An arginine sits on a helix of a YCII-related domain-containing protein from an unclassified Sphingomonas, in a site that mixes charged side chains with hydrophobic ones. The binder aimed at this site is a nanobody. All structures and binding effects here are computed estimates that only experiments could confirm.

Target: MRNYFCKYIPPRPDFMDTLTAEEAGLLMDQRAWQSDLFSRNVIVACGPVLDPTGSYGMAIYSIPESHDIAAITVLDPMVQAKIGHYEHFPLLELTACSGSHAAI

Starting nanobody: QVQLVESGGGLVQPGGSLRLSCVDSRSILSTYDSNWYRQAPGKERELVAALSDKGRAGYADSVKGRFTISRDNAKNTVYLQMRDLKPEDTAVYYCNLINIEKLGDNPWGQGTQVTVSS

Modelled complex:
């Protein structure tokens, strides 16, 4: 297994404040897609990151080492609609507790 | 052992269409993600299209709107419908099946050549 830190980078800095109806629908579909991957232990943690230089969505993936992370993130409905893009970074190490934030 | 057999490649003029097929002899298609990759001479292999086991499709930007990935589980076949072909689409095309959740058999086909030239 290999872990990846993946950033979903929105198309503009004020994306969440300026959503169109289409974009809001795509965000709901993105959340459903991520939720499925989370329930399957493919995504081990995810959430929005508030960064003053540009907010983004993060997700940590755990996948077989032979699998191409781009073949997963290309399925994001935002990417399919040409809205935003991904950056992928292999993690050198991952240390996490056994519970998710929802269990807190 | 899983065997994948690609077909449908060939020589086509710019603007033409081809449909690639990838037949899975072991009938594992319904539980795997299906992918198409291509490799042009002197270049690294690149992802073209992906289809999740739940039917979500994704495409490289260079082929969006021109290529469609699909599958027919009853025929154990993954398809890549290519339209409006361009010289830059010239490559060997490979299909690949991946179980997203576990280490296991990651079968590849042997490839089918697509050549777009006048």
């Amino acid at each position: 297994m290999r872990n990846y830190f993946c950033k979903y980078i929105p198309p503009r800095p004020d994306f969440m404040d300026t959503l169109t109806a289409e974009e809001a629908g795509l965000l709901m579909d993105q959340r459903a897609w991520q939720s499925d991957l989370f329930s399957r232990n493919v995504i081990v943690a995810c959430g929005p990151v508030l960064d003053p230089t540009g907010s983004y969505g993060m997700a940590i993936y755990s996948i077989p080492e032979s699998h191409d992370i781009a073949a997963i993130t290309v399925l994001d409905p935002m990417v399919q609609a040409k809205i935003g893009h991904y950056e992928h970074f292999p993690l050198l190490e991952l240390t996490a507790c056994s519970g998710s934030h929802a269990a807190i | 052992q899983v065997q994948l057999v690609e077909s449908g490649g060939g020589l086509v003029q710019p603007g033409g269409s081809l449909r690639l097929s990838c037949v899975d002899s072991r009938s594992i298609l319904s539980t795997y993600d299906s992918n198409w990759y291509r490799q042009a001479p002197g270049k690294e292999r690149e992802l073209v299209a992906a289809l999740s086991d739940k039917g979500r499709a994704g495409y490289a930007d260079s082929v969006k709107g021109r290529f469609t990935i699909s599958r027919d589980n009853a025929k154990n076949t993954v398809y890549l419908q290519m339209r409006d072909l361009k010289p830059e689409d010239t490559a060997v095309y490979y299909c690949n099946l991946i179980n997203i959740e576990k280490l296991g058999d990651n079968p590849w086909g042997q490839g089918t050549q697509v050549t777009v030239s006048s």

Numbering is sequential along each chain, without an antibody scheme. Mutations are always in the nanobody, and each variant is compared with the template, the best design so far.

What does N35->G/N106->G do, in CDR1 and CDR3?

Result: It is predicted to destabilize the complex severely, and no reliable binding pose emerges. In the template, N35 grazes target A71 and N106 hydrogen-bonds to target S66. Glycine removes both side chains and may loosen the backbone, but neither mutation can be blamed individually.

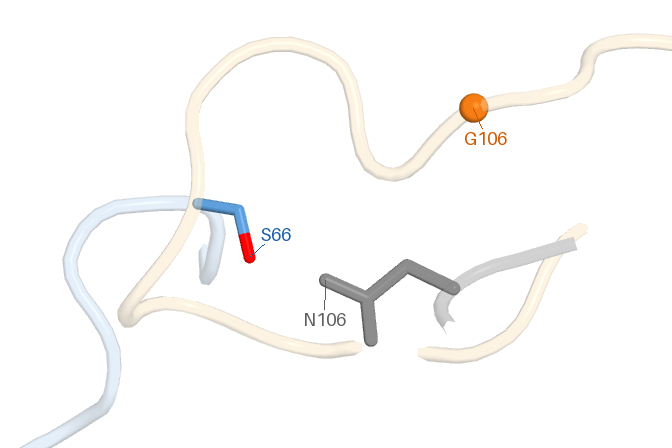
N106->G near target S66, with the variant laid onto the earlier pose; old side chains are gray, new ones orange and target residues blue. Dashes in these pictures mark polar contacts in a single prediction; a bond that most other predictions lack is treated as absent in the text.

How does L103->I in CDR3 fare?

Result: Predicted stability is essentially unchanged. Leucine rests against target P64, and its isomer keeps that contact while also reaching M1, with no evident benefit.

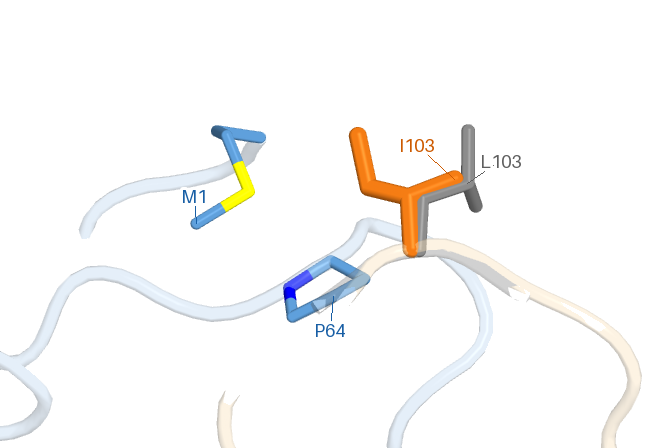
L103->I with target M1 and P64.

What follows from I100->V in CDR3?

Result: The mutation is predicted to destabilize the complex. Isoleucine nestles against target V42 and I72, whereas valine only skims R40 and V42. One carbon shorter, it seems unable to fill this hydrophobic patch.

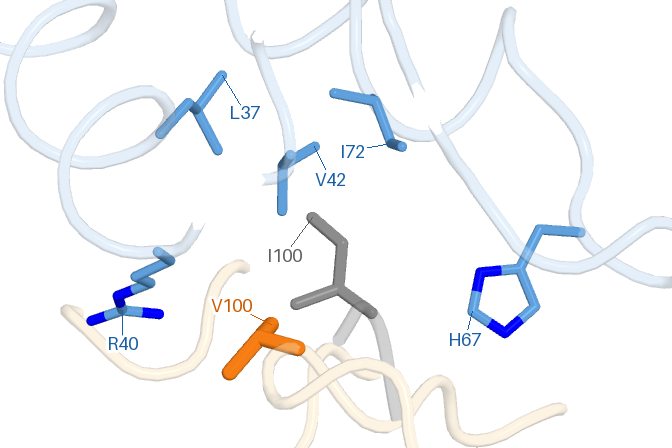
I100->V among target L37, R40, V42, H67 and I72.

What is the effect of G58->M in CDR2?

Result: Strong destabilization is predicted, with no dependable pose. Glycine lies close to target V74, L75 and Q80, probably leaving too little room for methionine.

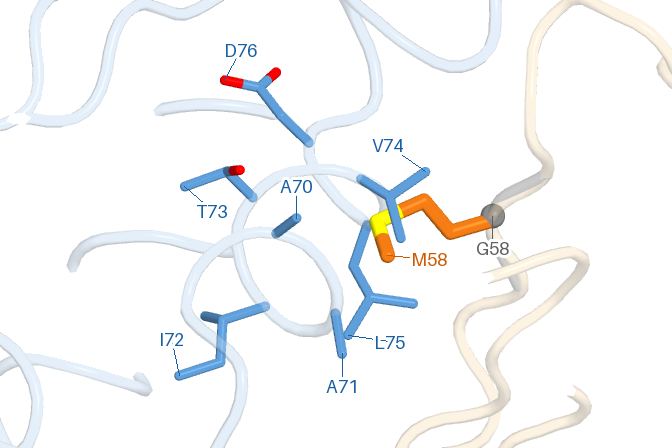
G58->M, laid onto the earlier pose, beside target residues A70 to D76.

What about A57->V, next door?

Result: This is predicted to stabilize the complex and becomes the template. Alanine's backbone hydrogen bond to target Q80 gives way to light contact with L75 and Q80, and nanobody K54 loses its packing against target D36. These contacts do not explain the gain.

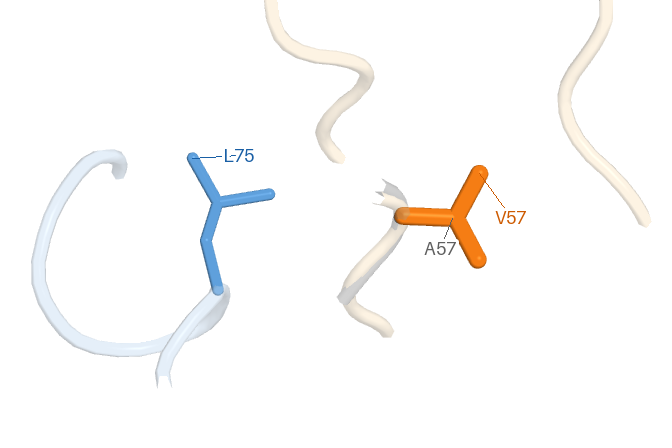
A57->V beside target L75.

How does the complex respond to K54->R in CDR2?

Result: Arginine is predicted to stabilize it and is carried forward. Both residues form a salt bridge with target D36 and sit near the like charge of R40, but arginine also lies snugly against both. Its broad, flat guanidinium group may supply that extra contact.

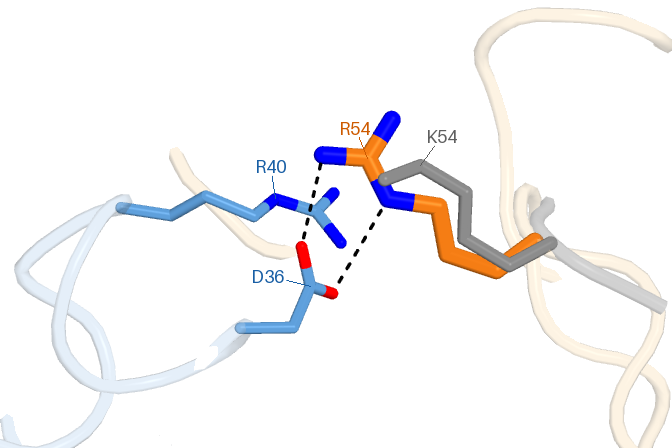
K54->R with target D36 and R40.

What happens with R54->K/I98->F, in CDR2 and CDR3?

Result: The pair is predicted to destabilize the complex. Lysine keeps the bridge to target D36 but loses the packing against R40. Phenylalanine adds target A71 to isoleucine's H67 contact, and nanobody N106 settles against H67. Undoing the previous gain is a likely cause, though F98 is not tested alone.

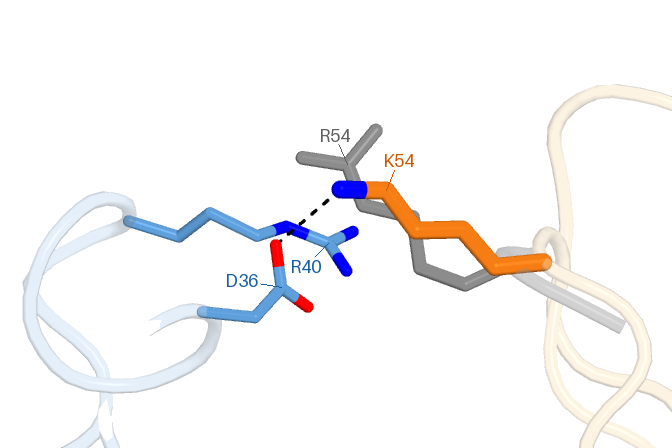
R54->K with target D36 and R40.

Where does E101->L in CDR3 lead?

Result: Destabilization is predicted. Glutamate lies along target R40 and forms a salt bridge with it, while leucine merely brushes R40, V42 and P64. The lost charge pairing probably accounts for the decline.

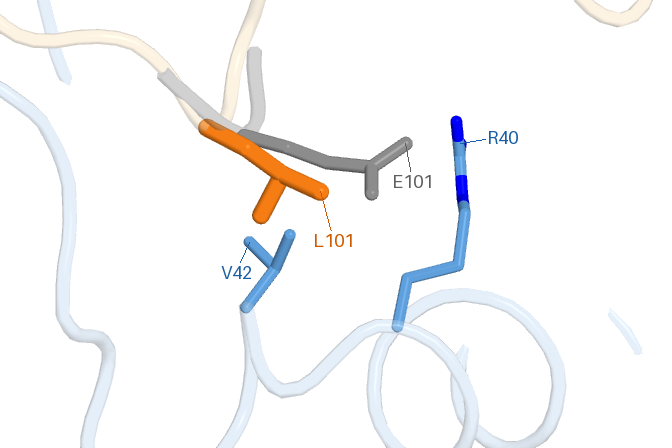
E101->L near target R40 and V42.

How does R56->F/V57->L in CDR2 compare?

Result: Together they are predicted to destabilize the complex. Phenylalanine keeps arginine's contact with target W33 and adds L75, but forfeits the salt bridge to D29. L57 regains a backbone hydrogen bond to target Q80, and nanobody S52 meets L75. The missing bridge may outweigh these additions, although the mutations' effects cannot be separated.

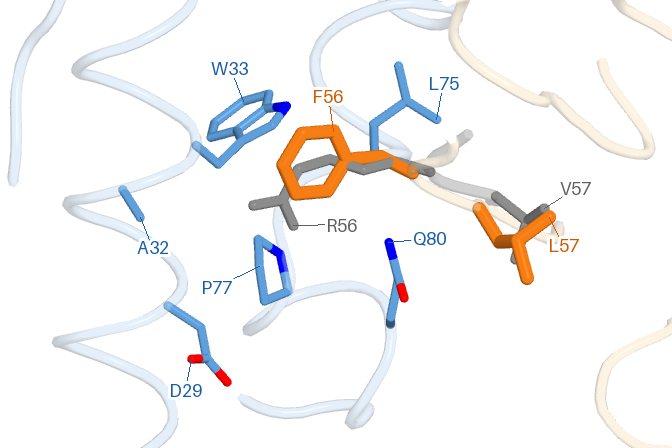
R56->F/V57->L with target D29, A32, W33, L75, P77 and Q80.

And R56->P/N106->Y?

Result: This variant is predicted to destabilize the complex. Proline touches target L75 but gives up both D29 and W33. Tyrosine leans on target H67, which asparagine, in this template, only grazes along with S66. Both variants lacking R56 lose ground, suggesting that its salt bridge matters, but each carries a second mutation.

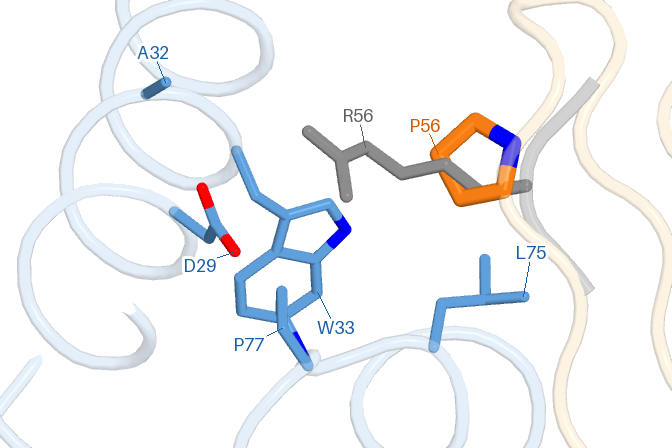
R56->P with target D29, A32, W33, L75 and P77.

What does I100->Q bring?

Result: Glutamine is predicted to destabilize the complex. It loses target V42 and I72, making only faint contact with R40. Taken with valine, this suggests that the position needs both sufficient size and hydrophobicity.

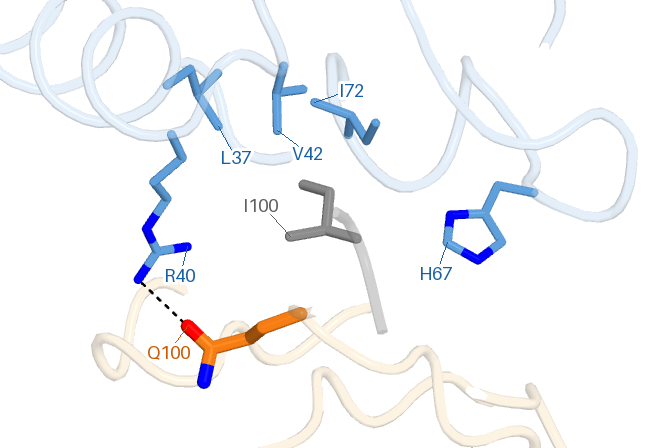
I100->Q among target L37, R40, V42, H67 and I72.

What comes of G58->A?

Result: The added methyl group is predicted to destabilize the complex greatly. Alanine presses against target V74 and Q80, and nanobody D61 gains a salt bridge to K82. However, nanobody Y37 loses packing with target D68, A50 loses L75, and K64 loses its hydrogen bond to the V79 backbone. Even a small side chain here seems to shift the whole binding face.

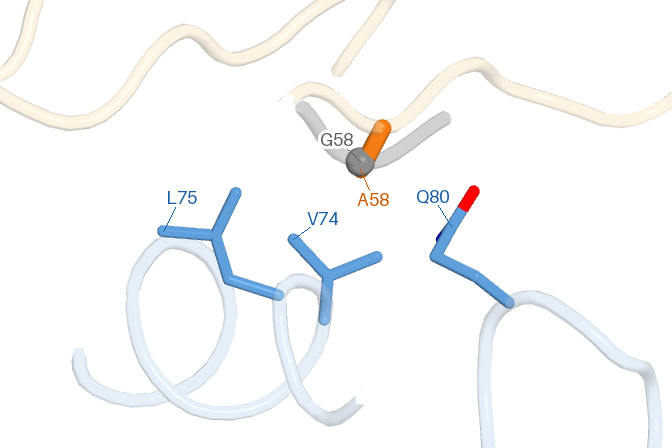
G58->A with target V74, L75 and Q80.

How does I98->W perform?

Result: No appreciable change in stability is predicted, so the template keeps isoleucine. The larger ring retains target H67 and extends to A71, showing that there is room for it in the model.

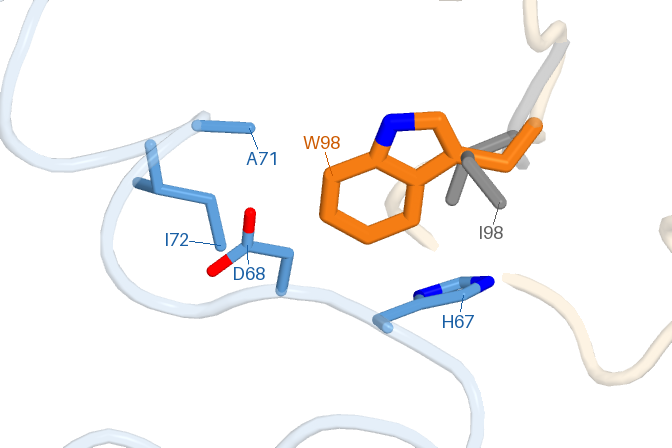
I98->W with target H67, D68, A71 and I72.

What does Y59->F/L103->Y do, in CDR2 and CDR3?

Result: The complex is predicted to be about as stable as before. F59 preserves the hydrogen bond to target Q80, which comes from the backbone. Y103 touches target P64 more lightly than leucine, while nanobody S52 gains contact with L75.

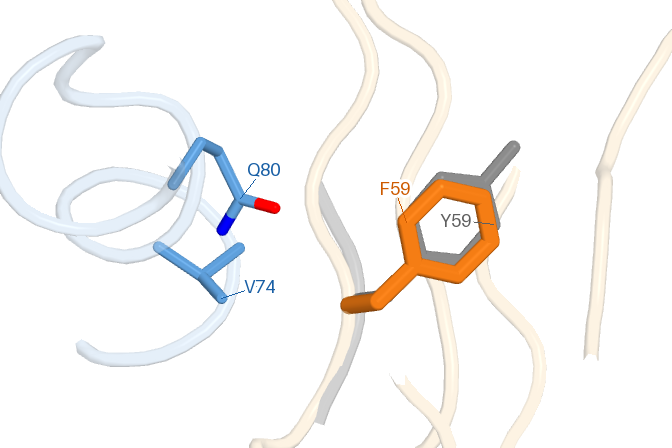
Y59->F near target V74 and Q80.

What is the outcome of Y59->A?

Result: Predicted stability holds roughly level. Alanine loses the backbone bond to target Q80 and just brushes V74, so neither that bond nor the ring appears essential.

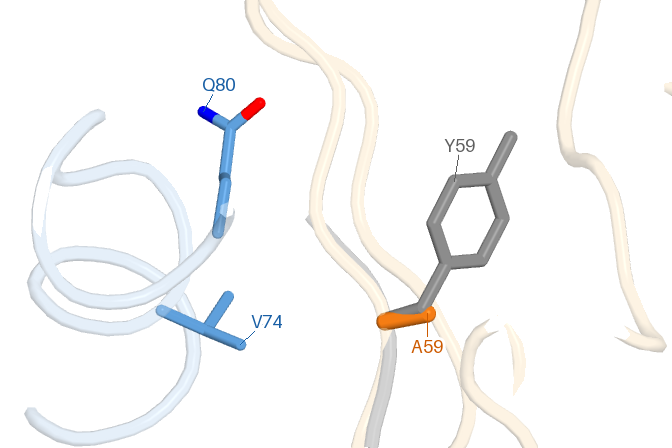
Y59->A near target V74 and Q80.

What about I98->W/L103->E in CDR3?

Result: The combination is predicted to stabilize the complex, and both mutations enter the template. Tryptophan covers target H67, D68 and A71, where isoleucine meets just H67. Glutamate keeps leucine's contact with target P64, lies against M1 and hydrogen-bonds to its backbone. Since W98 alone is neutral, the gain probably comes from E103 or from the two acting together.

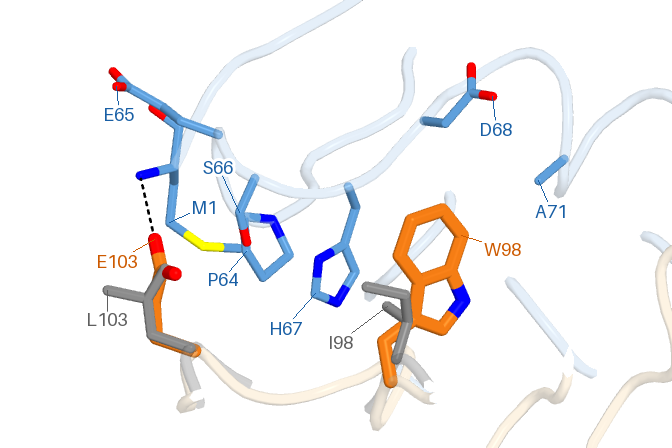
I98->W/L103->E with target M1, P64, E65, S66, H67, D68 and A71.

How does Y59->F fare on this template?

Result: It leaves predicted stability much the same and is not kept. The backbone bond to target Q80 persists without tyrosine's hydroxyl. Nanobody E103 switches its hydrogen bond from the target's M1 backbone to S66, suggesting that either partner can serve.

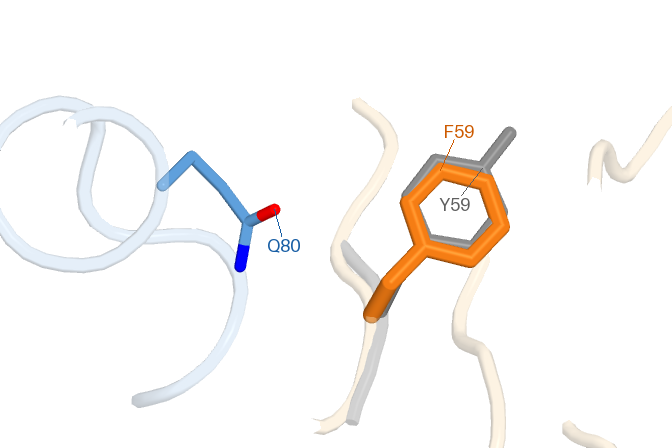
Y59->F beside target Q80.

The best design overall carries K54->R/A57->V/I98->W/L103->E. It is predicted to form a far more stable complex than the starting nanobody, with a confidently modelled interface.

Final nanobody: QVQLVESGGGLVQPGGSLRLSCVDSRSILSTYDSNWYRQAPGKERELVAALSDRGRVGYADSVKGRFTISRDNAKNTVYLQMRDLKPEDTAVYYCNLWNIEKEGDNPWGQGTQVTVSS

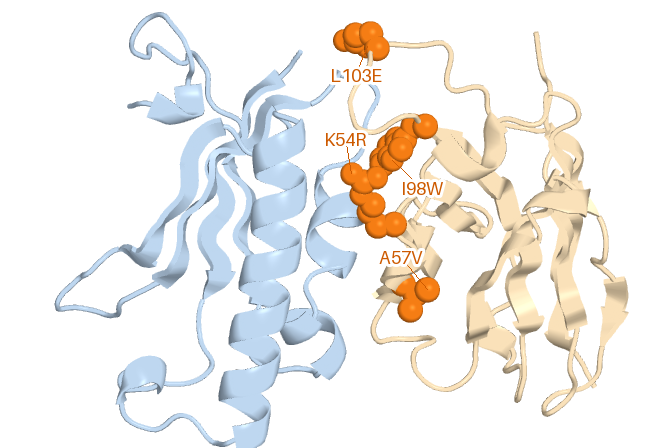
The final complex, with the target pale blue, the nanobody pale orange and side chains that differ from the start as orange spheres.

For this target, the predictions favor complementary charges around closely fitted hydrophobic contacts. Target R40 pairs with the nanobody's acidic D53 and E101, while target D36 and D29 take arginines at 54 and, less certainly, 56. Isoleucine at 100 suits the V42/I72 patch. Glycine at 58 lets CDR2 approach target V74 and L75, with valine preferred over alanine at 57. Tryptophan at 98, over target H67 and A71, is favored together with glutamate at 103, near M1 and P64. Nanobody Y37, L47, A50 and K64 also contact the target but are never varied, while position 59 is tolerant.

The predictions argue against adding a side chain at 58, making 100 smaller or polar, removing the charge at 101, and placing glycines at both 35 and 106. Extra contacts alone do not reliably improve predicted binding, especially when they come at the cost of a salt bridge.